Student: Which surface of the target, a putative helix-turn-helix domain protein from Sporomusa, does this minibinder cover?

Target: MATFQERFNMLFDDSDLSQEEFGAKVGASKFQIFNWRSGRGEPDSEMMKVIAKTFKVNSSWLLGETDIKTPFDAETALTPGEISPADLALIRKFKSLSPSKQKAIEILTSDNEQSAAIDK

Starting binder: SKSIQELIDEALKAYKKVMRAAAAIVEAHERQAPNYDELVEEGMEAMEEALRAIDEAIEELREAARRGDRAAEKLLPYFERRREVVQLMLDTLQ

Tutor: Mainly its first and third helices cover the target's stretch from T66 to F72, the loop around P80, and the helix bearing L90, I91, F94 and L97. All structures and binding effects here are computed, not measured.

Student: Each candidate edits the parent, the best binder so far. Take A to L at position 23 and K to E at 74, where the old residues touch the target's L90 and F72. Is binding lower or higher?

Tutor: Neither; it is predicted to be essentially the same. Both keep their partners, so the target's F72 may want the side chain's carbons rather than its charge.

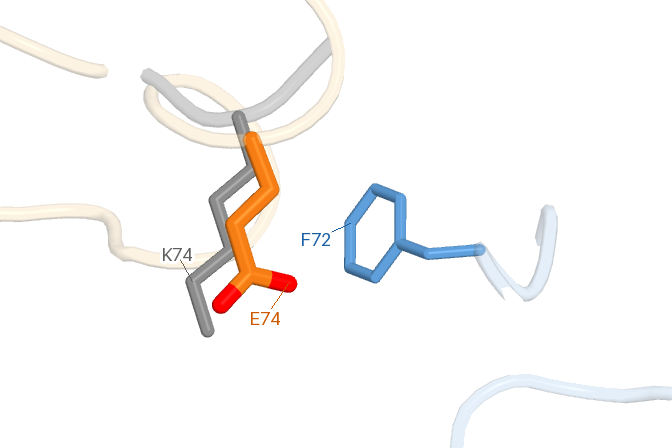
K to E at binder position 74 beside target F72, with the old side chain gray, the new orange and the target blue. In every panel, a dashed line is a polar contact in that particular model; some don't hold up in repeat predictions, and the text doesn't count them.

Student: Do Q to E at 5, I to L at 8, A to V at 71 and L to P at 88 weaken binding? Q5 hydrogen-bonds to the target's K69 and T70, I8 touches I68, A71 touches T66 and I68, and L88 touches K95.

Tutor: Yes, it is predicted to be weaker. The first three largely keep their contacts, but P88 hardly reaches the target's K95. Proline disrupts helices, making it the likeliest cause.

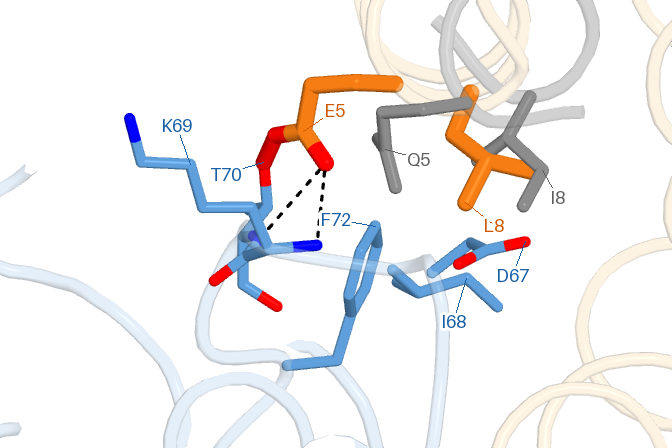
Q to E at 5 and I to L at 8, beside target I68, K69, T70 and F72.

Student: Where do Q to R at 5, D to E at 55, V to L at 85 and T to S at 92 leave us? Q5 bonds as before, D55 has no lasting contact, V85 meets the target's I91, and T92 meets F94, K95 and L97.

Tutor: Far behind the parent, as predicted. No reliable bound arrangement emerges, so contacts cannot identify the cause.

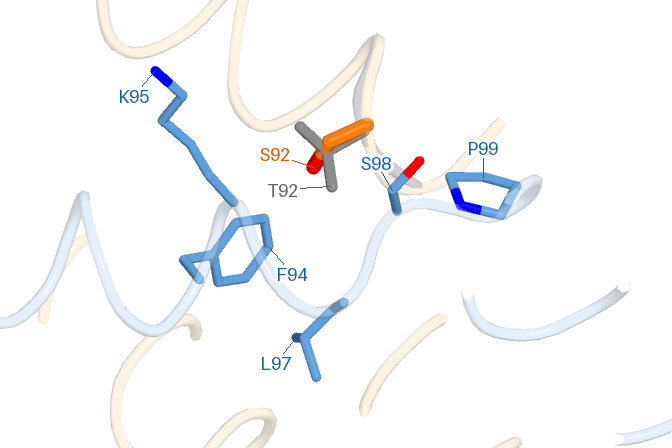
T to S at 92, overlaid on the parent's pose, beside target F94, K95 and L97.

Student: How would binding shift with A to V at 23, against the target's L90, and Q to R at 94, which grazes P99?

Tutor: It is not expected to shift. V23 still meets L90, and R94 finds no stable partner. Extra bulk at 23 apparently adds little.

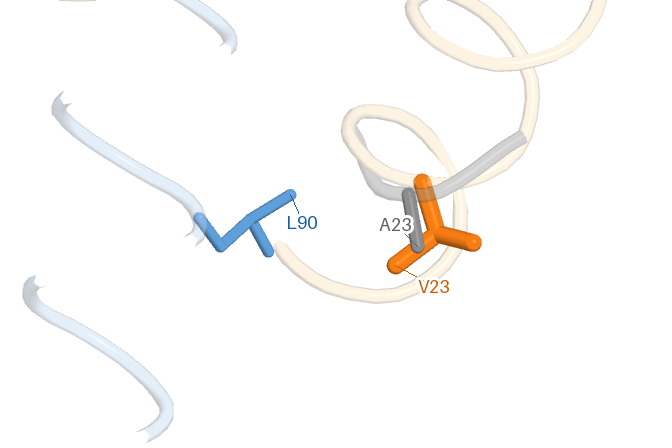
A to V at 23, beside target L90.

Student: What about L to F at 12, V to I at 26, Y to W at 36 and M to L at 89? L12 has no regular partner; V26 touches the target's L90, K93 and F94, Y36 brushes L97, and M89 touches I91 and F94.

Tutor: Predicted binding is comparable. F12 reaches the target's T70 and E75, and I26 keeps its partners, but L89 loses I91 and W36 touches nothing consistently. Gains and losses may cancel.

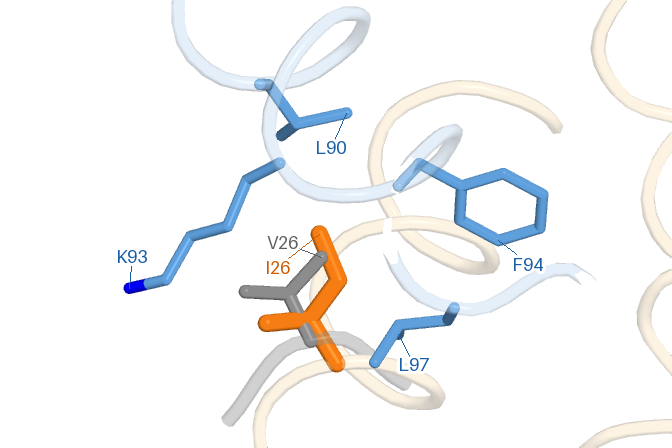
V to I at 26, beside target L90, K93 and F94.

Student: Do K to R at 74 and L to I at 88, against the target's F72 and K95, compromise binding?

Tutor: No, the prediction matches the parent. Both preserve their chemistry and contacts, which probably explains it.

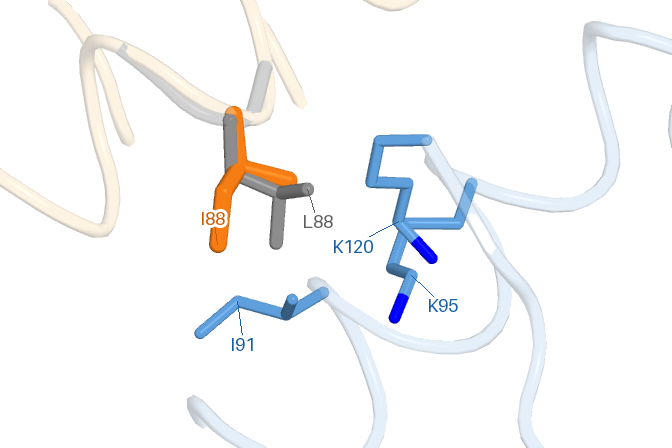
L to I at 88, beside target I91 and K95.

Student: Is binding lower or higher after Y to W at 36 and A to M at 72, which skim the target's L97 and I68?

Tutor: Lower, in the prediction. W36 has no firm contact. M72 rests on the target's I68, but the binder's I4 loses I68, and Q5 and D69 lose hydrogen bonds to T70's backbone and T66. Methionine may crowd this patch.

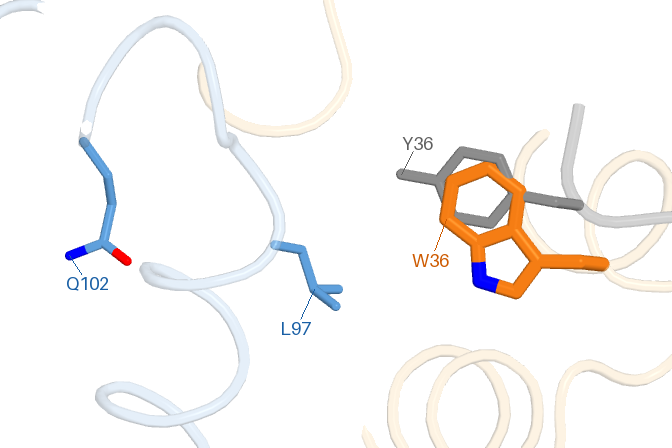
Y to W at 36, beside target L97 and Q102.

Student: Do A to V at 57, K to A at 74, M to F at 89 and T to V at 92 weaken binding? A57 lacks a partner; the others touch the target's F72, I91 and F94, and F94, K95 and L97, respectively.

Tutor: No, predicted binding is unchanged. V57 stays uninvolved, F89 keeps its partners, and V92 retains only F94. Even alanine at 74 reaches F72, suggesting length is unnecessary there.

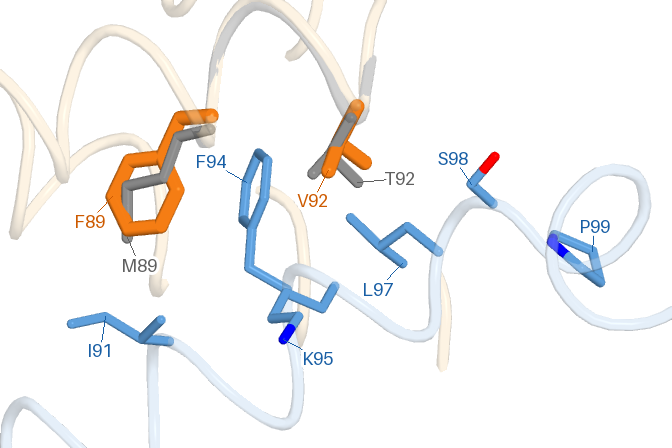
T to V at 92 and M to F at 89, beside target I91, F94 and K95.

Student: Where does a candidate stand with Y to W at 15 and E to D at 30, which just brush the target's D87 and K93?

Tutor: Level with the parent, by prediction. W15 meets the target's I83 and I91 and hydrogen-bonds to D87, while D30 has no stable contact. The binder's M89 loses I91, perhaps offsetting the gain.

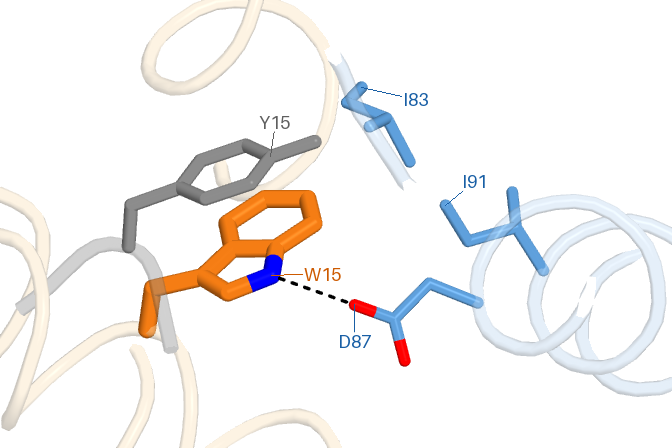
Y to W at 15, beside target I83, D87 and I91.

Student: How would binding shift with L to F at 75 and L to M at 88, which touch the target's F72 and K95?

Tutor: It is expected to strengthen, so this becomes the parent. F75 spans the target's I68, T70 and F72, while M88 keeps K95. The ring probably fills this hydrophobic patch better, though neither edit appears alone.

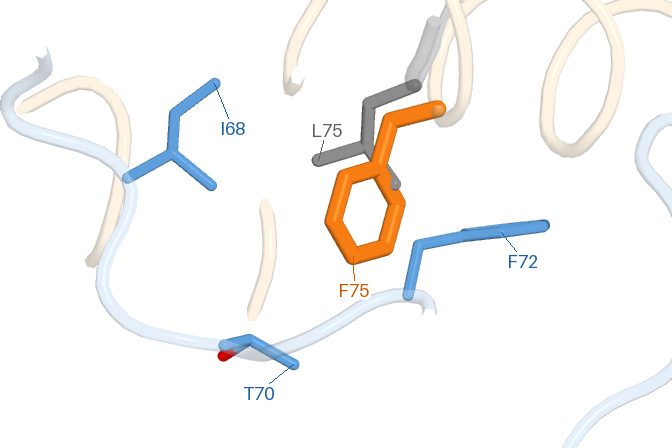
L to F at 75, beside target I68, T70 and F72.

Student: How do E to W at 30, K to H at 74, R to N at 81 and M to E at 88 compare? E30 grazes the target's K93, K74 now touches F72 and P80, R81 touches G81 and I83, and M88 touches K95.

Tutor: Predicted binding is worse. E88 forms a salt bridge with the target's K95 and N81 bonds to G81's backbone, but H74 loses P80, N81 loses I83, and W30 finds no partner. Exposed polar bonds may not repay lost packing.

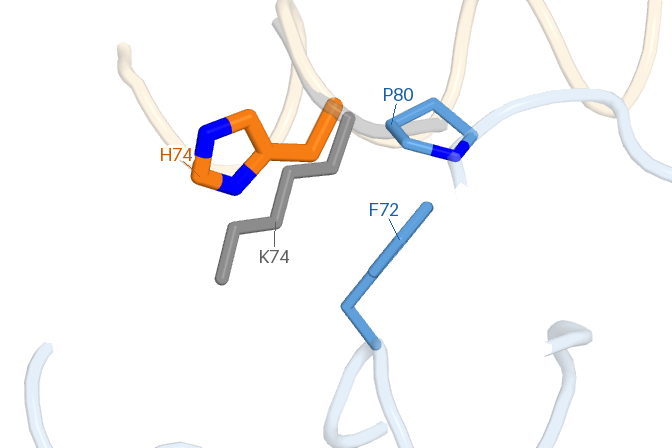
K to H at 74, beside target F72 and P80.

Student: Do H to Y at 29 and P to N at 77, against the target's L97 and P80, compromise binding?

Tutor: No, it is predicted to match. Both keep their partners, suggesting some tolerance at these positions.

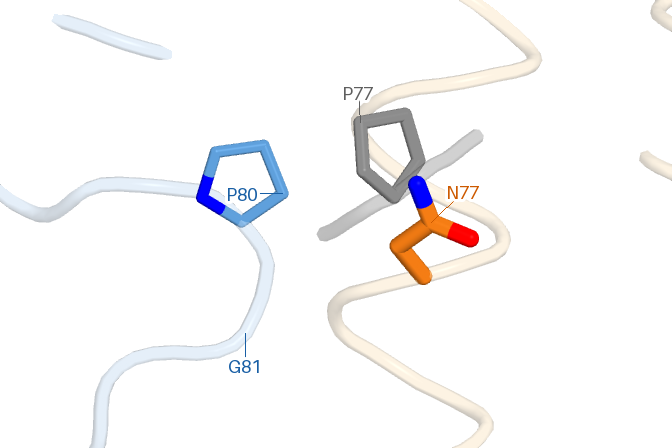
P to N at 77, beside target P80 and G81.

Student: Is binding lower or higher after Y to F at 15, A to K at 21, E to R at 63 and T to I at 92? Y15 skims the target's D87, A21 and E63 lack partners, and T92 now touches F94, L97 and S98.

Tutor: Neither, as modelled. I92 meets the target's F94 and K95, probably an even trade, and the others remain peripheral.

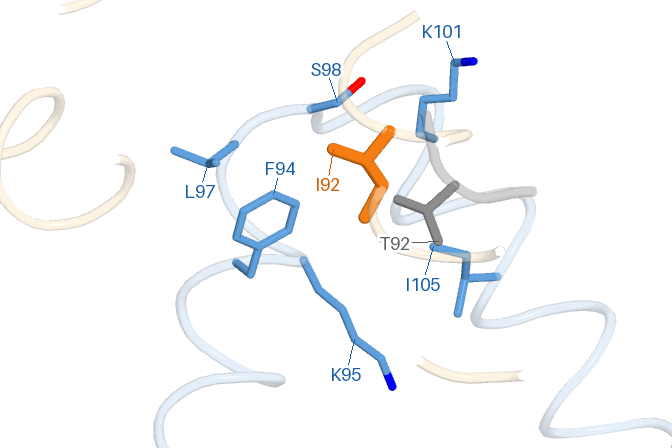
T to I at 92, beside target F94, K95, L97 and S98.

Student: Do Q to L at 5, I to Y at 8, K to H at 74 and V to Y at 85 weaken binding? The old residues meet the target's K69 and T70, I68, F72 and P80, and I91, respectively.

Tutor: Yes, predicted binding is far weaker, with no dependable pose. Leucine cannot make Q5's side-chain hydrogen bonds, and the tyrosines may be too bulky, but the cause is uncertain.

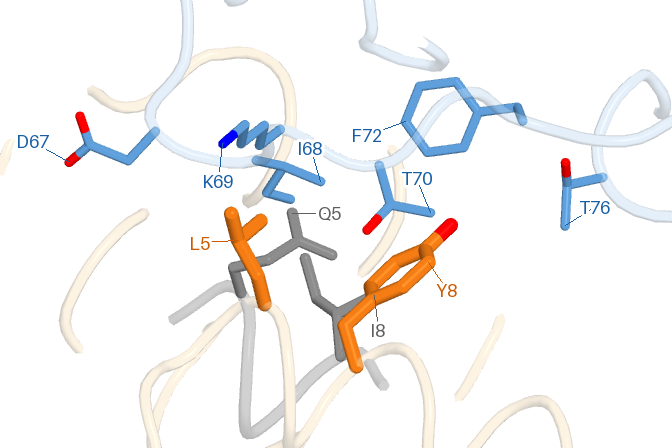
Q to L at 5 and I to Y at 8, beside target I68, K69 and T70.

Student: Where do I to V at 4, A to M at 72, F to Y at 75 and Y to R at 78 leave us? I4 touches the target's D67 and I68, A72 grazes I68, F75 spans I68, T70 and F72, and Y78 touches F72.

Tutor: Far behind the parent in predicted binding. V4 loses the target's D67, M72 presses on I68, and R78 adds P80 and G81. Y75 bonds to N58 but leaves I68 and T70. Its hydroxyl, or crowding by M72, may displace the packing.

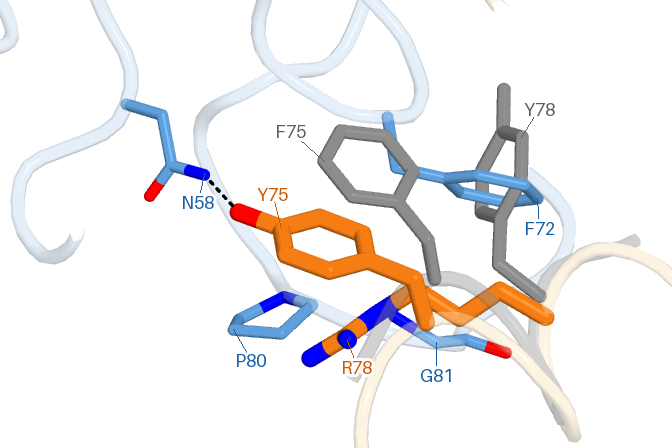
Y to R at 78 and F to Y at 75, with the parent overlaid on the new pose, beside target N58, F72, P80 and G81.

Student: How would binding shift with L to M at 12, K to R at 13, M to L at 89 and T to V at 92? L12 and K13 lack partners; M89 touches the target's I91 and F94, and T92 touches F94, L97 and S98.

Tutor: It is expected to strengthen, and these edits are kept. M12 brushes the target's E75 and T76, R13 stays free, L89 keeps F94, and V92 meets F94, K95 and L97. The binder's Y15 now bonds to D87, and R82 and V85 reach I83. Hydrophobic packing may improve, but L89 and V92 each appear in earlier level candidates, so no single edit earns the credit.

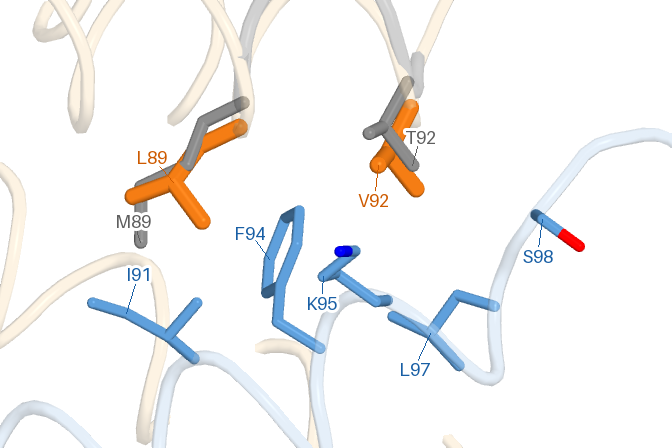
T to V at 92 and M to L at 89, beside target I91, F94, K95 and L97.

Student: Which design is best overall?

Tutor: That one, predicted to bind far better than the start: SKSIQELIDEAMRAYKKVMRAAAAIVEAHERQAPNYDELVEEGMEAMEEALRAIDEAIEELREAARRGDRAAEKFLPYFERRREVVQMLLDVLQ

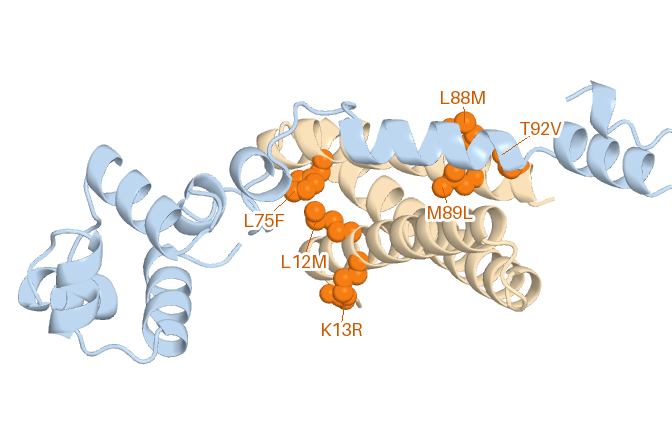
The final complex, with the target pale blue, the binder pale orange and changed side chains as orange spheres.

Student: What does this target want from a binder?

Tutor: The predictions favor two hydrophobic patches. The binder's I4, I8, F75 and Y78 cover the target's I68 and F72, flanked by hydrogen bonds from Q5 and D69. Nonpolar side chains at binder positions 19, 22, 25, 26, 47, 85, 89, 92 and 93 cover the target's L90, I91 and F94, with M88 against K95. Positions 23 and 74 tolerate variety.

The predictions also favor keeping 72 small and avoiding proline at 88, tyrosine at 75, arginine or leucine at 5, and bulk at 85, though each caution comes from combined edits.